# Changing an antibody against a bacterial DUF302 protein

The target is a bacterial DUF302 domain-containing protein, possibly a single domain of it. The binding site spans helices and neighboring strands and loops, mixing nonpolar surface with many charged side chains.

Target sequence: MNQLYVREAQGSVDVTGLRLEAAVQAHKFGVIGVIDLKGKMAEKGVAFDNECRIFEVCNPVRAKQVLTKDMRIATALPCRIAVYEEGGKVKVATLLPTETLRLFAVPELEPVAQEIETEIKAMIDEATRG

Starting antibody Fv: VH: EVQLVESGGGLVKPGGSLKLSCTASGFTFSDHEMSWVRQTPEKRLEWVAFISTHGTSKYYPDTVKGRFTISRDNAENTLYLQMSSLKSEDTAIYYCARTKHLLFQYWGLGTTLTVSS VL: DIQMTQSPSSLSASLGGRVTITCKASQDVQKVLAWYQHKPGKGPRLLIHYASILQPGIPSRFSGSGSGRDYSFSISNLEPEDVATYYCLQVDKGHSFGAGTKLELK

The two are predicted to dock like this:
């Protein structure tokens, strides 16, 4: 899909998550939360065979830049990076920030969206390189 | 603020069984992976068991696989380690650890297991 | 299994000095390596993860570096509270601790 950035990881979901958090920190973003979807489904009695973890990442300066322009963009924050098992492989994926922000029709934010996207892609590449 | 309190250690004969407990407070227990790590009399550290947030994944090293079972009760904020077929090599201080991405971020003070004749 | 060779097994250094401890992995562990401090009667304390990233609240006189198979941990401006045993841990492929380094002041 042209709206996603997807890379295959070299290690387990746990090792990939560790590398992703290190990459997020190196890019001056923070990890606000990590959601264990397999565990959350099991808590409600729903079995699911694949690990799937959602990393919520944020940079406060970037968040301020976009929210100052349009508070509705809060519905697309924080940026989310998924680390999951699929077809016997571990993958890391995100929705492209440029595609997400385009939904709000604020064209003056395109340069900011591109800068965020460049950072997120670099984080994913660092977490997945072999 | 994060507190992990292990209990249930003691003296056991080879071949015996024992169950360790760890009570957690100061954080949302069900949001965190947990592990057991032990320190041998020779002061070596060894990972013993891992459990995911809701128990859907459990991992053990070969040295204890089939003899030890990790479990958790998220309603009681308690982690367990059921040990059976104990050997003298299992003599150690056993630590409960809050785990993130396989790293042991917060540890308890430990509980001592001694396996001897 | 990955073997971690930690050196030295013990060392003694003066207050205000600097020490360096090394860990060598039997295989590339891609910086997925942590350093722990352990004092008697307490649980170990995580100091550094991913070879060089300090945990929150850890003084900057602690540092780590390395890549591949070769990793170093240093303490500068040694203080009395730094007396402890230090361990490396790799988690890239299973869990492997180094054998530990006992640090004493003198």
């Amino acid at each position: 899909m042209n709206q996603l950035y997807v890379r295959e990881a070299q290690g387990s979901v746990d090792v990939t998550g560790l590398r992703l958090e290190a990459a997020v920190q190196a890019h001056k973003f923070g990890v606000i939360g990590v959601i264990d979807l397999k565990g959350k489904m099991a808590e409600k009695g729903v079995a699911f065979d694949n690990e799937c973890r959602i990393f919520e990442v944020c940079n406060p300066v970037r968040a301020k830049q976009v929210l100052t322009k349009d508070m509705r963009i809060a519905t697309a924050l924080p940026c989310r990076i998924a680390v999951y098992e699929e077809g016997g492989k571990v993958k890391v994926a995100t929705l492209l920030p440029t595609e997400t922000l385009r939904l709000f029709a604020v064209p003056e934010l395109e340069p900011v969206a591109q800068e965020i996207e460049t950072e997120i892609k670099a984080m994913i590449d660092e977490a997945t390189r072999g | 603020e994060v507190q992990l309190v292990e209990s249930g250690g003691g003296l056991v004969k080879p071949g015996g069984s024992l169950k360790l407990s760890c009570t957690a407070s100061g954080f949302t227990f069900s949001d965190h992976e947990m592990s057991w790590v032990r320190q041998t009399p020779e002061k070596r550290l060894e990972w013993v068991a891992f459990i995911s947030t809701h128990g859907t994944s459990k991992y053990y090293p070969d040295t204890v696989k089939g003899r030890f079972t990790i479990s958790r009760d998220n309603a009681e904020n308690t982690l367990y380690l059921q040990m059976s077929s104990l050997k003298s090599e299992d003599t150690a201080i056993y630590y409960c650890a809050r785990t993130k991405h396989l790293l042991f971020q917060y540890w308890g003070l430990g509980t001592t297991l001694t396996v001897s004749s | 299994d990955i073997q971690m060779t930690q050196s030295p097994s013990s060392l003694s250094a003066s207050l205000g000095g600097r020490v360096t401890i090394t860990c060598k992995a039997s295989q590339d562990v891609q910086k997925v390596l942590a350093w722990y401090q352990h004092k008697p009667g307490k649980g170990p304390r995580l100091l550094i993860h991913y070879a060089s990233i300090l945990q929150p609240g850890i003084p900057s006189r602690f540092s780590g570096s390395g890549s591949g198979r070769d990793y170093s941990f240093s303490i500068s401006n040694l203080e009395p509270e730094d007396v402890a045993t230090y361990y490396c841990l790799q988690v890239d492929k299973g869990h492997s601790f180094g054998a530990g380094t006992k640090l004493e002041l003198k």

HC and LC mark the antibody's heavy- and light-chain residues, and unprefixed residues are the target's. Numbering is sequential along each chain. The complexes are computer models, so every structure and outcome is predicted rather than measured.

## HC Thr53 to His and HC Lys100 to Met

In the starting design, our first running best, HC Thr53 hydrogen-bonds to Asp36 and HC Lys100 forms a salt bridge with Glu21. For this pair, the model predicts greatly impaired binding. No reliable pose emerges; losing either polar contact could be responsible.

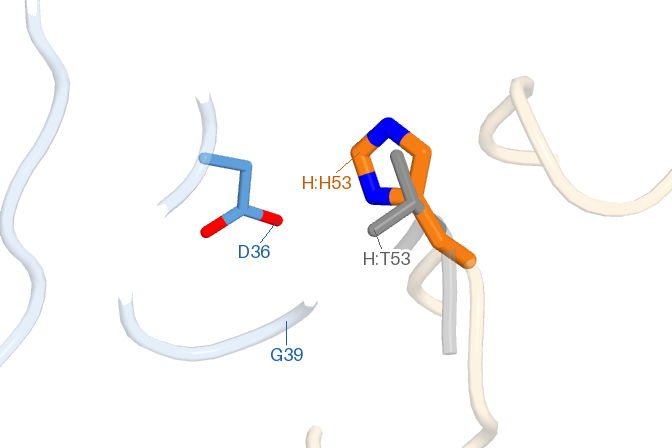
HC Thr53 to His near Asp36 and Gly39, with the old side chain gray, the new one orange and target residues blue. Dashes in these pictures mark polar contacts in a single prediction; the text goes by what most predictions agree on, which may be fewer bonds.

## HC Glu33 to Val and HC His101 to Leu

HC Glu33 pairs with Arg53 but lies near the like-charged Asp14. HC His101, in CDR-H3, rests against Gly17, Leu18, Glu21 and Phe55 and hydrogen-bonds to Glu21. Predicted affinity is diminished versus the running best. The new contacts are uncertain, but neither nonpolar replacement can supply the old polar interaction.

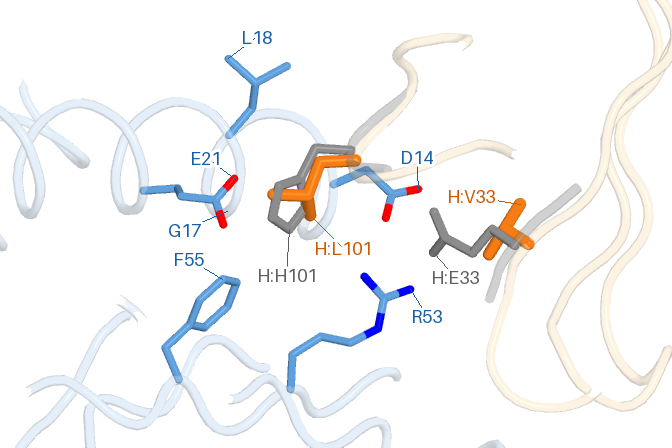
HC Glu33 to Val and HC His101 to Leu near Asp14, Leu18, Glu21 and Arg53.

## HC Ser57 to Gly and HC Leu102 to Arg

HC Ser57 hydrogen-bonds to Glu51, and HC Leu102 lies against Asp14. Swapped into the running best, these changes severely impair modeled binding. Arginine might seem a natural partner for Asp14, but the antibody cannot be placed confidently, leaving the cause unresolved.

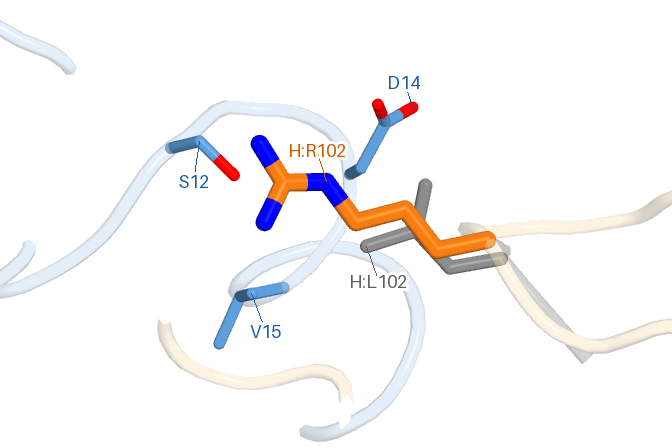
HC Leu102 to Arg near Ser12, Asp14 and Val15.

## LC His95 to Ser

LC His95, in CDR-L3, has no stable target contact. The model predicts essentially unaltered binding. Serine finds no partner either, which probably explains the tolerance, although HC His101 loses its packing against Glu21. The change is not kept.

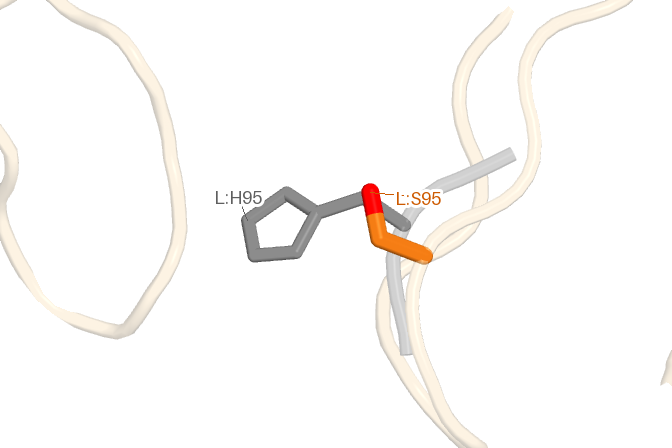
LC His95 to Ser, with no target residue close enough to draw.

## HC Thr53 to Ile and HC Leu103 to Trp

HC Thr53 hydrogen-bonds to Asp36, while HC Leu103 touches Leu18. Computed affinity falls far below the running best, with no dependable pose. Isoleucine lacks threonine's hydroxyl and tryptophan may crowd Leu18, so either could be at fault.

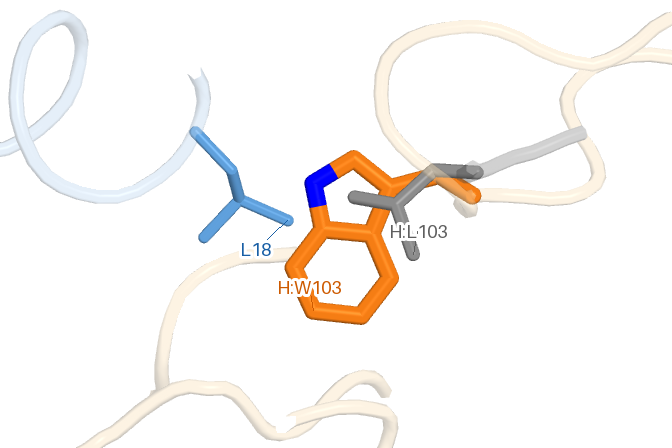
HC Leu103 to Trp near Leu18.

## HC Thr56 to Ala and HC Leu103 to Phe

HC Thr56, in CDR-H2, grazes Lys38 and Ala42, and HC Leu103 contacts Leu18. Swapped in together, the changes leave predicted binding about the same.

HC Phe103 keeps the Leu18 contact, suggesting room for a modest ring. HC Ala56 settles against Lys38, and HC Ser57 gains a hydrogen bond to that lysine, while HC His54 loses one to Glu43. These shifts may cancel. The variant is set aside.

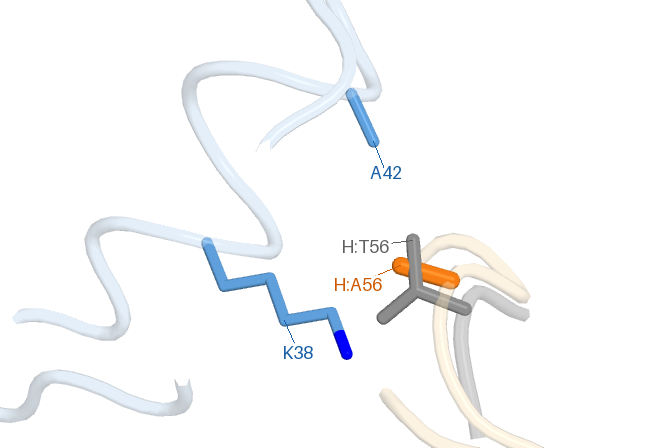
HC Thr56 to Ala near Lys38 and Ala42.

## HC His101 to Asn and HC Leu103 to Gly

Both original residues cover Leu18, with HC His101 also reaching Gly17, Glu21 and Phe55. The model predicts much weaker binding. It offers no trustworthy pose, but shrinking both side chains plausibly strips packing from this helix.

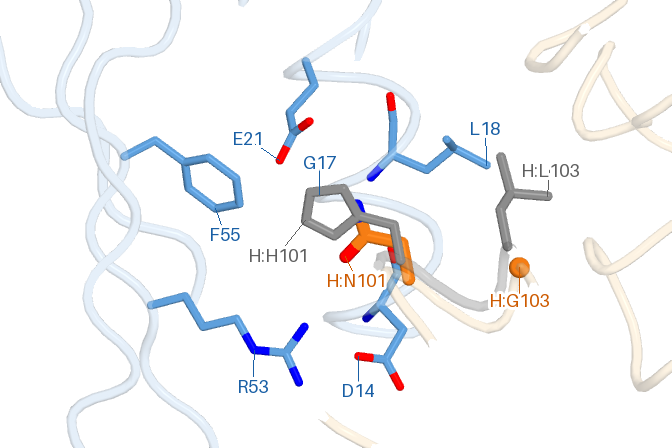
HC His101 to Asn and HC Leu103 to Gly near Gly17, Leu18, Glu21 and Phe55.

## HC His54 to Ala

HC His54, in CDR-H2, touches Gly39 and Glu43, hydrogen-bonding to the glycine backbone and the glutamate. Predicted affinity is retained from the running best. Alanine keeps only the Gly39 packing, so those hydrogen bonds apparently add little, perhaps because water serves equally well. The starting design stays.

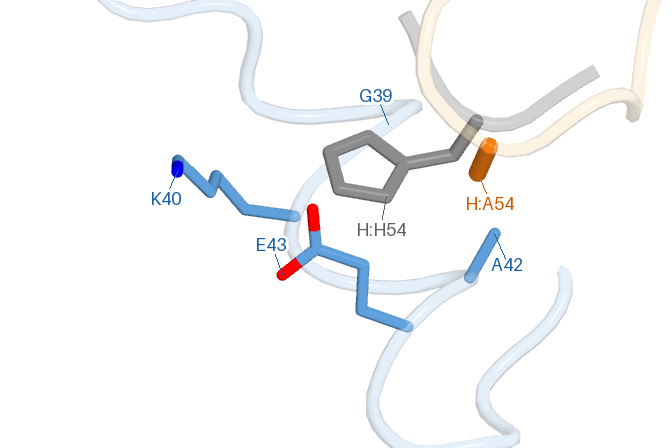
HC His54 to Ala near Gly39, Ala42 and Glu43.

## HC His54 to Tyr and HC Thr56 to Ala

HC His54 engages Gly39 and Glu43, while HC Thr56 skims Lys38 and Ala42. Swapped into the running best, the pair boosts predicted binding, and both changes are carried forward.

HC Tyr54 lies against Ala42 and Glu43, HC Ala56 meets Lys38, and HC Ser57 again hydrogen-bonds to Lys38. Better packing along this helix may outweigh a new like-charge approach between HC Glu33 and Asp36. Neither change is tested alone.

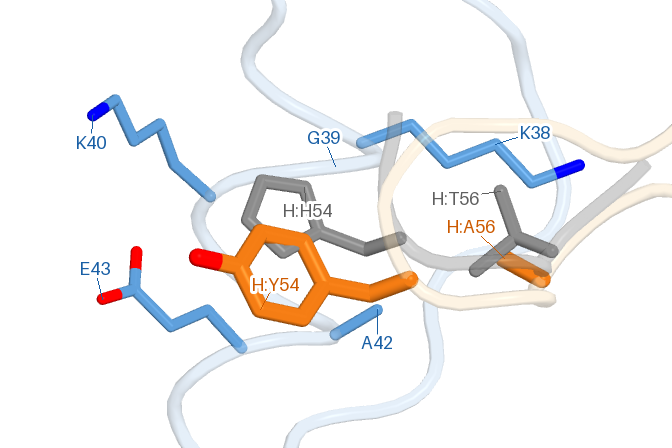
HC His54 to Tyr and HC Thr56 to Ala near Lys38, Gly39, Ala42 and Glu43.

## LC Val32 to Ala

LC Val32, in CDR-L1, presses against Leu18 and Arg19. The model predicts improved binding, making this the running best.

Alanine only brushes Val15, Leu18 and Arg19. However, the backbones of LC Val29 and LC Gln30 now hydrogen-bond to Arg19, replacing the earlier LC Gln30 bond, and that glutamine also packs against it. The smaller side chain probably lets the arginine settle into the loop.

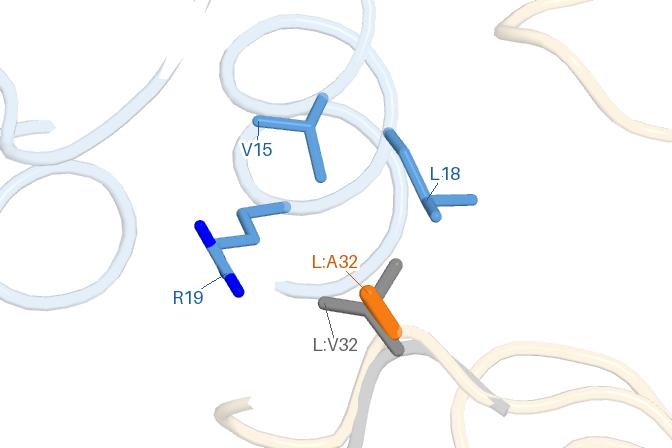
LC Val32 to Ala near Val15, Leu18 and Arg19.

## HC His101 to Arg and HC Leu102 to Ile

HC His101 sits among Gly17, Leu18, Glu21 and Phe55, and HC Leu102 touches Asp14. Predicted affinity drops sharply versus the running best. Both replacements keep those neighbors, and arginine even forms a salt bridge with Glu21, so the contacts do not explain the loss.

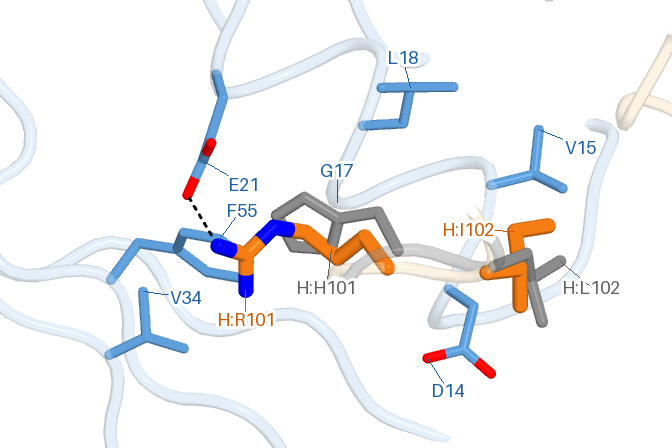
HC His101 to Arg and HC Leu102 to Ile near Asp14, Leu18, Glu21 and Phe55.

## HC Glu33 to Tyr and LC Ile53 to Asn

HC Glu33 bridges to Arg53 near Asp14 and Asp36, while LC Ile53, in CDR-L2, contacts Ala22. Placed in the running best, these changes greatly impair computed binding. The pose is uncertain, but losing a salt bridge or nonpolar packing may outweigh any relief from charge repulsion.

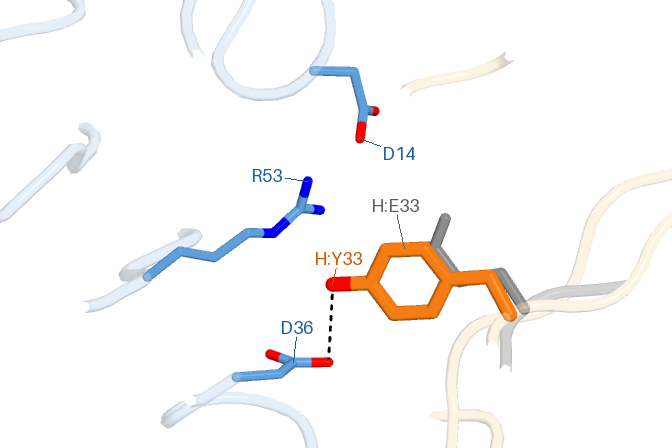
HC Glu33 to Tyr near Asp14, Asp36 and Arg53.

## LC Val29 to Ile and LC His49 to Trp

LC Val29 hydrogen-bonds to Arg19 through its backbone, and the framework residue LC His49 just reaches Leu18. The model predicts greatly improved binding, and both changes are kept.

LC Ile29 preserves the backbone bond, while LC Trp49 spreads across Leu18, Glu21 and Ala22. HC Glu33 also no longer sits close to Asp36. The broad indole ring is a plausible source of the gain, though no variant separates the two changes.

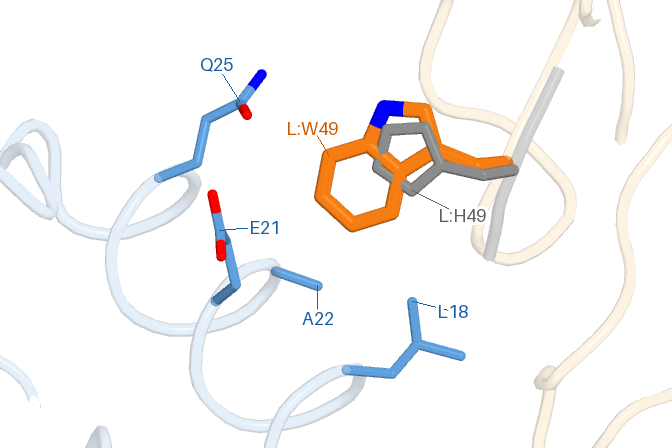
LC His49 to Trp near Leu18, Glu21, Ala22 and Gln25.

## LC Asp92 to Leu

LC Asp92, in CDR-L3, forms a salt bridge with Arg19. Expected affinity is diminished versus the running best, so aspartate stays.

Leucine makes only glancing contact with Val15. Both CDR-L1 backbone bonds to Arg19 disappear, as does the HC Ser57 bond to Lys38, although HC Tyr54 gains a hydrogen bond to Glu43 and LC Tyr50 gains contact with Leu18. The aspartate probably helps position Arg19.

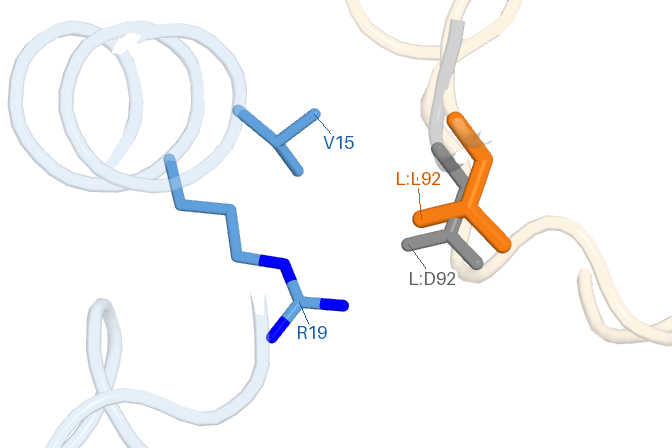
LC Asp92 to Leu near Val15 and Arg19.

## The final design and what the target wants

The overall best carries HC His54 to Tyr, HC Thr56 to Ala, LC Val29 to Ile, LC Val32 to Ala and LC His49 to Trp. Its interface is confidently modeled, and its predicted binding is far better than the starting design's.

Final sequence: VH: EVQLVESGGGLVKPGGSLKLSCTASGFTFSDHEMSWVRQTPEKRLEWVAFISTYGASKYYPDTVKGRFTISRDNAENTLYLQMSSLKSEDTAIYYCARTKHLLFQYWGLGTTLTVSS VL: DIQMTQSPSSLSASLGGRVTITCKASQDIQKALAWYQHKPGKGPRLLIWYASILQPGIPSRFSGSGSGRDYSFSISNLEPEDVATYYCLQVDKGHSFGAGTKLELK

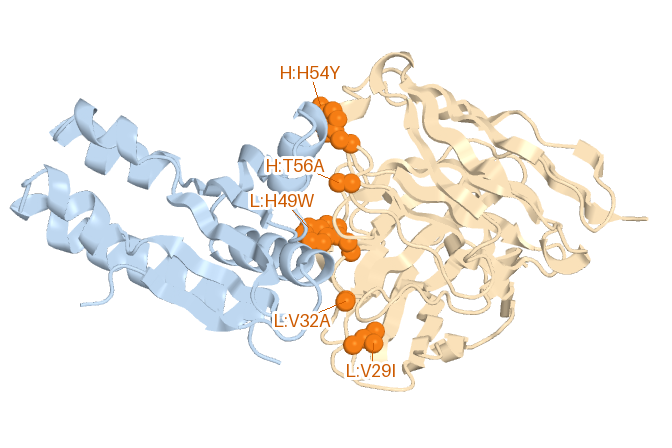
The final complex, with the target pale blue, the antibody pale orange and changed side chains as orange spheres.

The predictions favor nonpolar cover over Leu18 and Ala22, supplied by HC Leu103, LC Trp49, LC Tyr50 and LC Ile53. Around Arg19, they favor an acidic LC Asp92 and a small LC Ala32, with the CDR-L1 backbone available for hydrogen bonds. Along the helix from Lys38 to Glu43, they favor aromatic HC Tyr54 paired with small HC Ala56.

They also favor keeping HC His101 and the polar pairings of HC Glu33 with Arg53, HC Thr53 with Asp36, HC Ser57 with Glu51 and HC Lys100 with Glu21, though this evidence comes entirely from double changes. They disfavor making those partners nonpolar, stripping CDR-H3 of its packing, or adding arginine there merely because an acidic residue lies nearby.